The target was a ribosomal protein S18 acetylase RimI-like enzyme from Thermoactinomycetaceae.

Target sequence: MLSNNVQIRPIRETDLLGVQKVAHTTWFNTYNKILPEESIQKFLSHAYSLDHLKKSWEEDIKKTPRQFYVIADKDSIIGYGQLTERAPAEYELTRIYILPEFQGKGLGKRLLNQLIDTIHPLQRMFAWVEKENSVGRTFYQSMNFHVEKELQDNFFGTITTLLQYARK

Starting minibinder sequence: RLLDKIKEIRNREDAEKVVEYIEKNHGVDFDVDDVWEWFQLQGGDPEKLLIFLRRFASFVYDQ

All structures and outcomes here came from computed predictions of the interface, and none were measured.

With p.Leu41Thr, in the binder's third helix, predicted binding weakened relative to the starting design. Leu41 had rested against the target's Asn154 and made a backbone hydrogen bond to it. The mutant could not be placed reliably on the target, leaving no new contacts to compare. Threonine is short and branches close to the backbone, which may have suited both the helix and the packing less well. The start remained the running best.

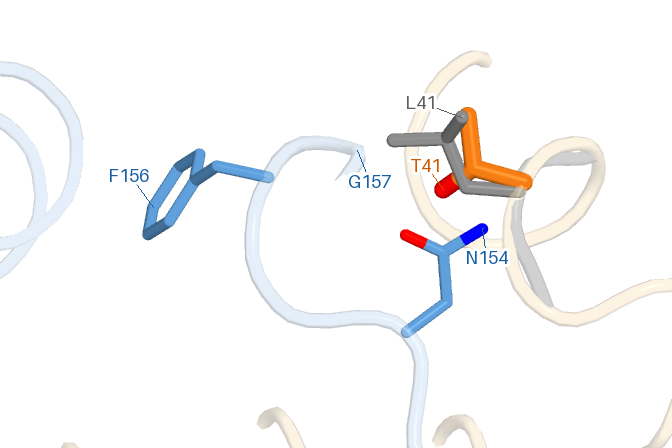
The p.Leu41Thr site, with the old side chain in gray, the new one in orange, and target residues Asn154, Phe156 and Gly157 in blue. Here and below, any dashes link polar atoms that lie close in one sampled model; the description keeps to bonds found in a majority of the models.

The substitution p.Phe56Leu, within the binding region of the binder's fourth helix, strongly favored predicted binding. Phe56 had lain against the target's Phe43, His46, Ala47 and Phe156. Leucine kept Phe43 and His46 and added a backbone hydrogen bond to target His52. Elsewhere, binder Leu41 reached target Phe156, and binder Arg55 exchanged target Phe43 for Leu162. A smaller side chain that was still hydrophobic seemed to let the surrounding interface settle. This mutant became the running best.

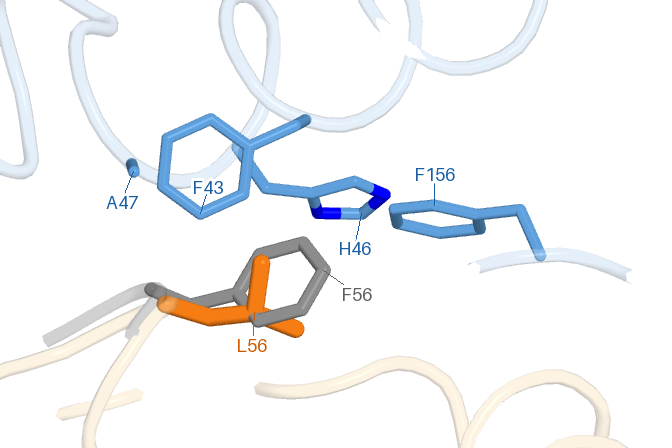
The p.Phe56Leu site with target residues Phe43, His46, Ala47 and Phe156.

After p.Gln42Leu, in the third helix, the binder was predicted to hold the target far more loosely than the running best did. Gln42 had hydrogen-bonded to the target's Asp153 and to the backbone of Asn154, while also packing against Asn154. No dependable bound arrangement emerged for the mutant. A leucine side chain cannot form hydrogen bonds, so loss of the amide was the likely cause. Gln42 stayed.

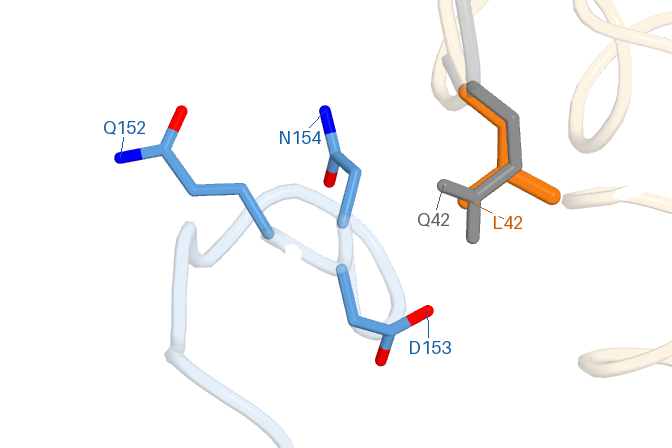
The p.Gln42Leu mutant laid onto the earlier design's pose, with target residues Gln152, Asp153 and Asn154.

The substitution p.Phe59Pro, in the loop after the binder's fourth helix, weakened predicted binding. Phe59 had leaned on Lys55, Ser56 and Glu59 in a target helix, whereas proline touched Thr84 on a target strand. The hydrogen bonds from binder Leu56 to target His52 and from binder Ser58 to target Gln82 disappeared. Proline's restricted backbone may have steered the loop away from that helix, and the change was dropped.

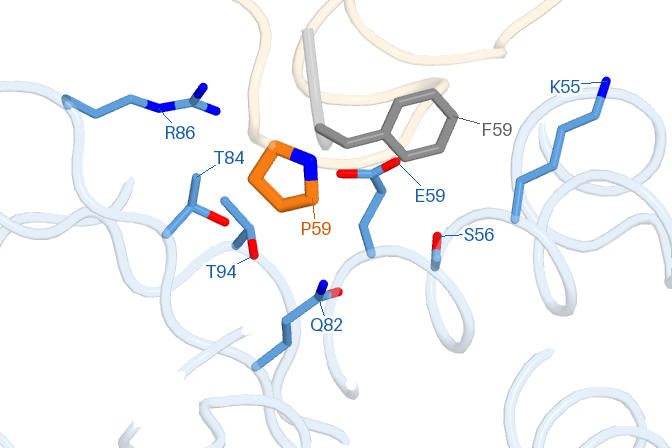
The p.Phe59Pro site with target residues Lys55, Ser56, Glu59, Gln82, Thr84, Arg86 and Thr94.

For p.Ser58Pro, one position earlier in the same loop, the predicted binding outlook was positive. Serine's hydrogen bond to target Gln82 was lost, but proline preserved the backbone hydrogen bond to target Arg86 and the contact with Thr94, and also reached Arg95. Binder Phe59 gained contact with target His52. Here the proline ring probably added packing while holding the loop in a useful shape. Pro58 joined Leu56 in the running best.

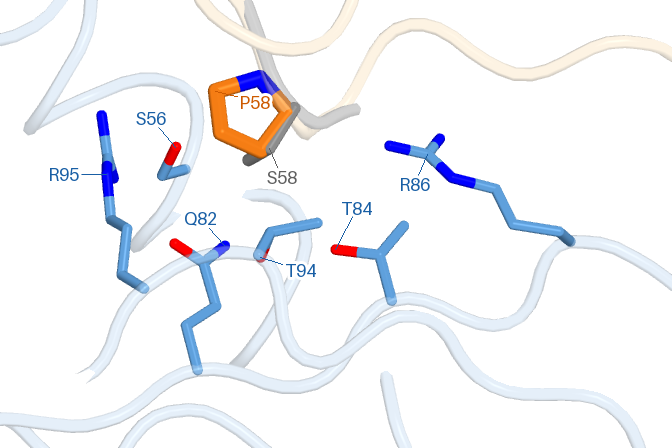
The p.Ser58Pro site with target residues Ser56, Gln82, Thr84, Arg86, Thr94 and Arg95.

With p.Leu56Tyr, modelled binding weakened sharply. Tyrosine touched the target's Phe43, His46, Ala47 and Phe156, as phenylalanine had, and likewise lacked the backbone hydrogen bond to His52. Binder Pro58 picked up target Gln82 and Thr84, but binder Trp38, Leu41 and Arg55 lost their respective contacts with target His46, Phe156 and Leu162. An aromatic ring here appeared to make its own contacts at the expense of its neighbors. Leu56 was retained.

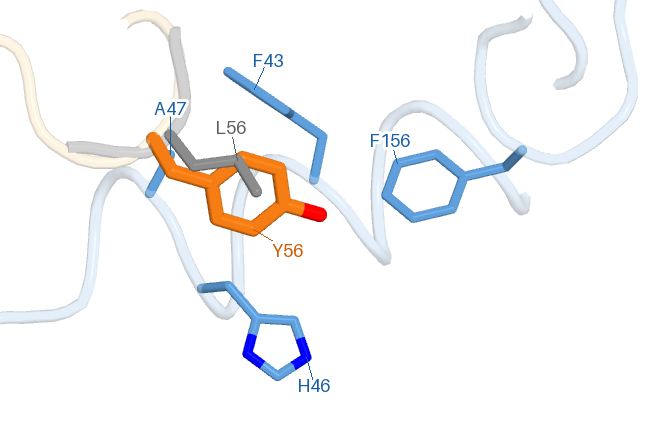
The p.Leu56Tyr site with target residues Phe43, His46, Ala47 and Phe156.

Within the binding region of the fourth helix, p.Arg55Tyr disfavored predicted binding. The binder's Arg55 had formed salt bridges with the target's Glu130 and Asp153 while lying against Phe155 and Leu162. Tyrosine packed against target Trp128 and Leu162 but offered the acidic residues no positive charge. Aromatic packing apparently could not make up for the lost salt bridges, and the mutant was set aside.

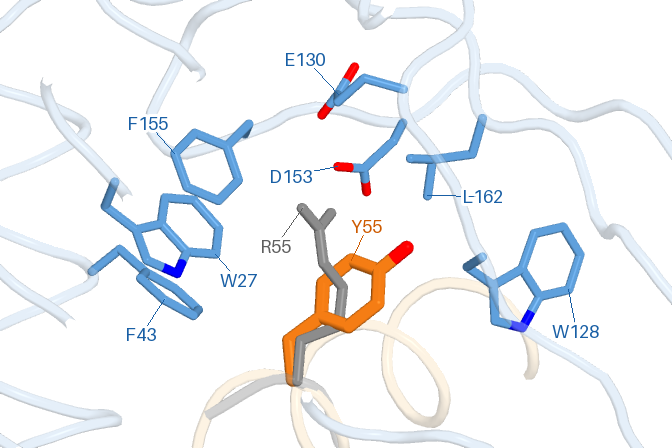
The p.Arg55Tyr site with target residues including Trp128, Glu130, Asp153, Phe155 and Leu162.

After p.Ile51Val, also in the fourth helix, the binder was expected to hold the target about as tightly as the running best did. Both side chains sat against the target's Trp128, and binder Lys48 gained a contact with target Leu151. Valine, one carbon smaller, seemed sufficient to meet the tryptophan ring. With no clear gain, the running best kept Ile51.

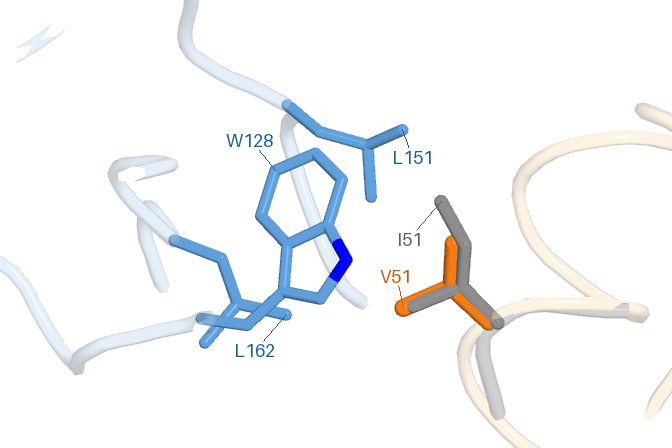
The p.Ile51Val site with target residues Trp128, Leu151 and Leu162.

The substitution p.Leu56Asn greatly weakened predicted binding. Leucine had contacted the target's Phe43 and made a backbone hydrogen bond to His52, while the mutant's position on the target was too uncertain to interpret. Asparagine is close to leucine in size but polar, and its amide was probably a poor match for this largely aromatic patch. Taken with phenylalanine and tyrosine, it suggested that binder position 56 needed both moderate size and hydrophobic character. Leucine again stayed.

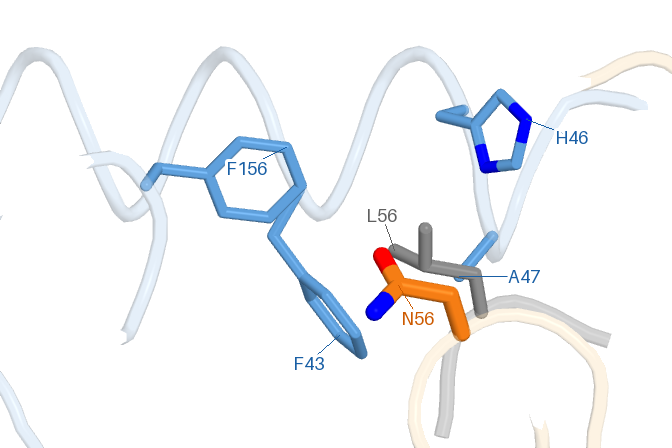
The p.Leu56Asn site with target residues Phe43, His46, Ala47 and Phe156.

For p.Tyr61Thr, in the loop near the binder's C-terminus, the computed binding outlook was positive. Tyrosine had only grazed the target's Arg86, and threonine brushed just as lightly past Glu85 and Arg86. These marginal contacts did not explain the improvement. Thr61 was carried forward with Leu56 and Pro58 in the new running best.

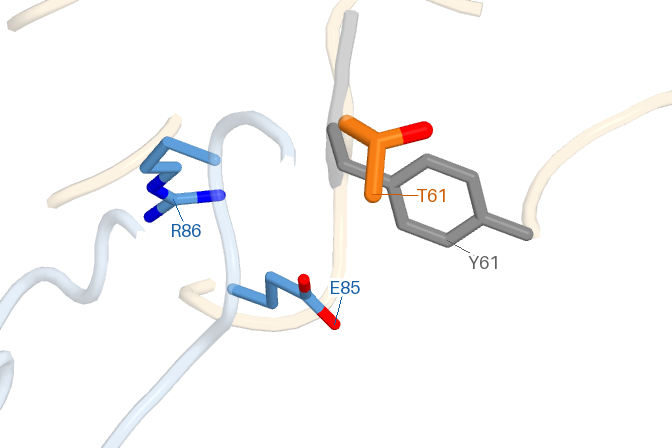
The p.Tyr61Thr site with target residues Glu85 and Arg86.

With p.Phe59Glu, predicted binding held steady. Glutamate gave up the phenylalanine's contact with target Lys55, remained against target Ser56 and Glu59, and added a hydrogen bond to that serine. The polar face of this target helix therefore seemed not to require an aromatic partner, which supported the idea that proline had fared worse here because of its backbone. The binder kept Phe59.

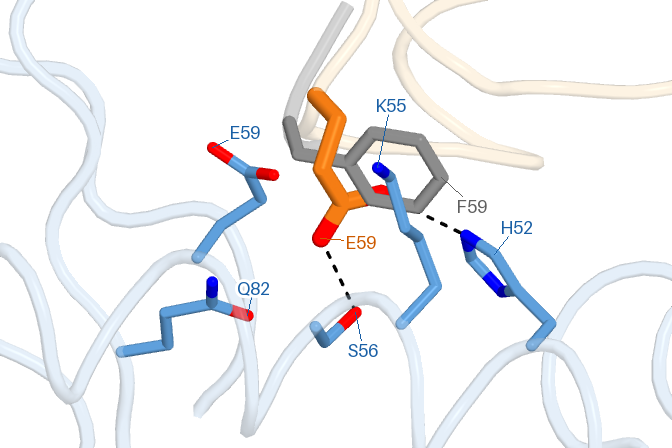
The p.Phe59Glu site with target residues His52, Lys55, Ser56, Glu59 and Gln82.

The substitution p.Arg54Thr, within the binding region of the fourth helix, had a roughly neutral influence on predicted binding. The binder's Arg54 had packed against the target's Arg86 despite their shared positive charge. Threonine kept the contact and removed the like-charge pairing, so the repulsion may have cost little, or its relief may have been offset by the shorter side chain. The running best was unchanged.

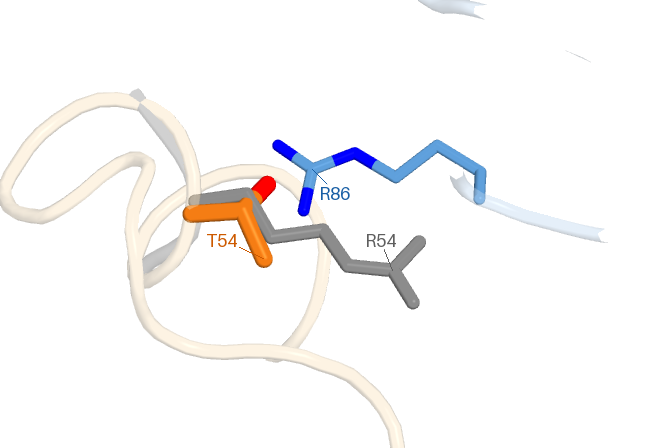
The p.Arg54Thr site with target residue Arg86.

After p.Arg55Glu, the binder was predicted to hold the target more loosely than the running best did. The salt bridges to target Glu130 and Asp153 vanished, along with the packing against Phe155 and Leu162. Glutamate touched target Phe43 instead and brought a negative charge close to Asp153. As with tyrosine, the result pointed to the value of a positive side chain beside these acidic residues, and Arg55 was kept.

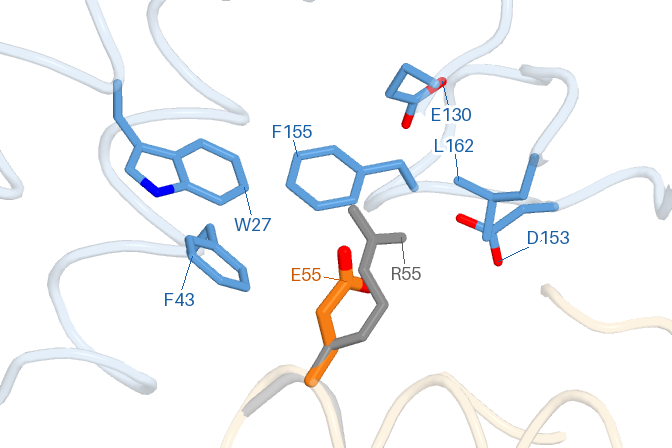
The p.Arg55Glu site with target residues Trp27, Phe43, Glu130, Asp153, Phe155 and Leu162.

The substitution p.Arg54Asp severely weakened modelled binding. Aspartate turned the like-charge pairing with target Arg86 into a salt bridge, but it also sat near the target's negatively charged Glu92. The binder's tail changed its contacts too: Thr61 hydrogen-bonded to target Arg86 and Asp62 paired with target Lys63, while binder Pro58 and Val60 lost their backbone hydrogen bonds to Arg86. Binder Arg55 also came away from target Leu162. Since threonine had been tolerated, the harm probably came from introducing aspartate, which may have drawn Arg86 away from its original partners in the loop. The mutant was discarded.

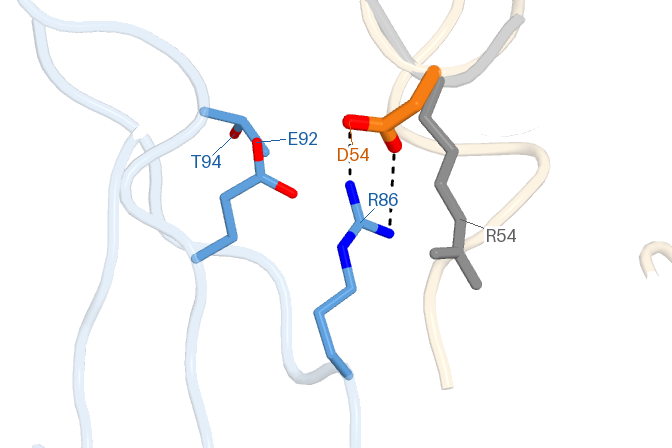
The p.Arg54Asp site with target residues Arg86, Glu92 and Thr94.

For p.Phe52Asp, in the binder's fourth helix, the predicted binding outlook was negative. Phe52 had nestled against the target's Phe155 and Phe156. Aspartate kept only Phe156 and placed its charge near target Asp153. Binder Arg55 lost its salt bridge to target Glu130 and its contact with Leu162, touching Phe43 instead, while binder Leu56 gained target Ala47 and Phe156. Reduced aromatic packing and charge repulsion both plausibly contributed. Phe52 stayed.

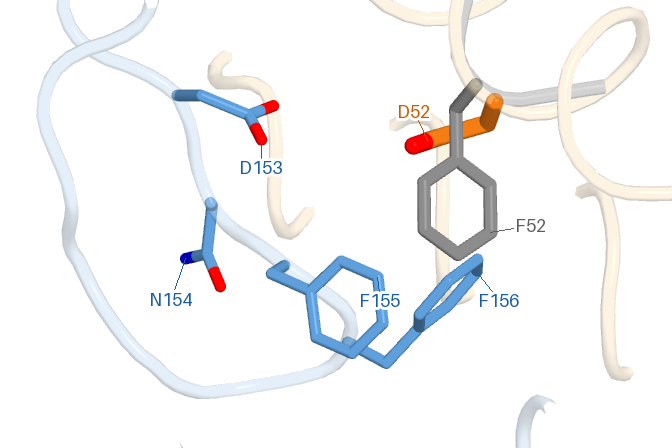
The p.Phe52Asp site with target residues Asp153, Asn154, Phe155 and Phe156.

With p.Leu41Tyr, computed binding stayed about level. Tyrosine preserved leucine's backbone hydrogen bond to target Asn154 and its packing against Asn154 and Phe156, and extended to Gly157. The site appeared to have room for a larger side chain without rewarding it, whereas the shorter threonine had been unfavorable in the starting design. The running best kept Leu41.

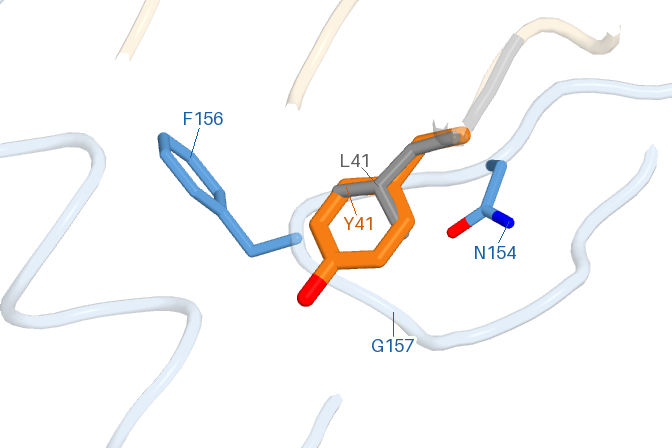
The p.Leu41Tyr site with target residues Asn154, Phe156 and Gly157.

The substitution p.Glu8Lys, in the binder's first helix, had an essentially neutral influence on predicted binding. Neither side chain made lasting contact with the target, which was probably why even a charge reversal mattered so little. It was not carried forward.

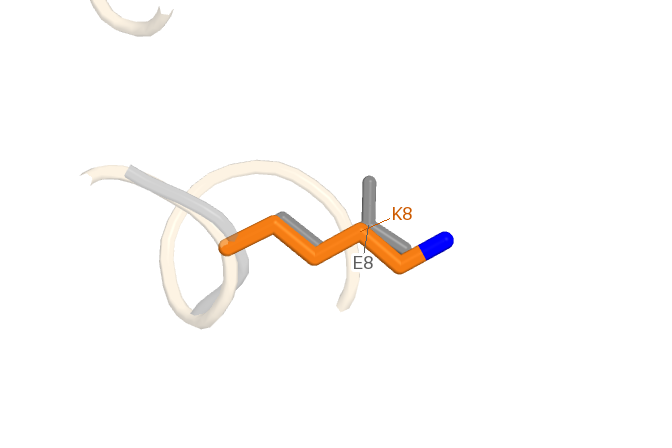
The p.Glu8Lys site, with no target residue close enough to be drawn.

The best design overall combined p.Phe56Leu, p.Ser58Pro and p.Tyr61Thr. Its predicted binding was far better than that of the start, and its interface was modelled with confidence.

Final sequence: RLLDKIKEIRNREDAEKVVEYIEKNHGVDFDVDDVWEWFQLQGGDPEKLLIFLRRLAPFVTDQ

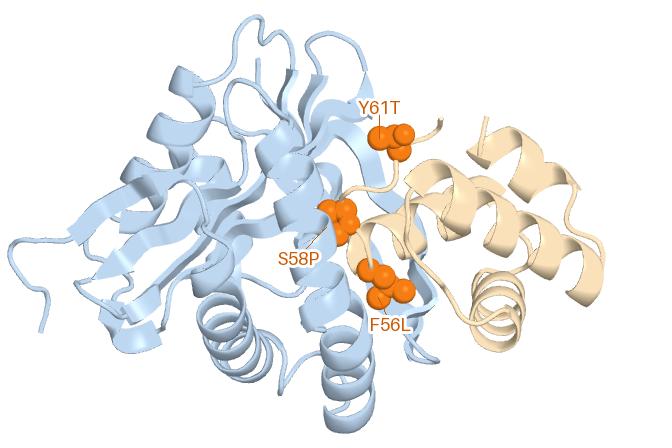
The whole final complex, with the target in pale blue, the binder in pale orange and the side chains that differed from the start as orange spheres.

The predictions favored a binder that met the target's Gln152 to Phe156 stretch with both polar and hydrophobic groups. On the binder, that meant a hydrogen-bonding glutamine at 42, a positive arginine at 55 for target Glu130 and Asp153, and a phenylalanine at 52 for target Phe155 and Phe156. Position 41 suited a sizeable side chain such as leucine or tyrosine, and position 51 accepted isoleucine or valine against target Trp128. Binder Trp38 and Lys48 also engaged this stretch, and binder Gly27, Val28 and Phe30 met the target helix bearing His52 and Lys55, but none of these were varied.

The predictions also strongly favored a medium-sized aliphatic residue, leucine, at binder position 56 against target Phe43. In the following loop they favored proline at 58, intact backbone hydrogen bonds from 58 and 60 to target Arg86, and, for unclear reasons, threonine at 61. Binder position 54 accepted arginine or threonine, and 59 accepted phenylalanine or glutamate. The choices predicted to be worth avoiding were an aromatic ring or asparagine at 56, loss of the positive charge at 55, leucine at 42, threonine at 41, proline at 59, and aspartate at 52 or 54, even though the latter offered the target's Arg86 a salt bridge.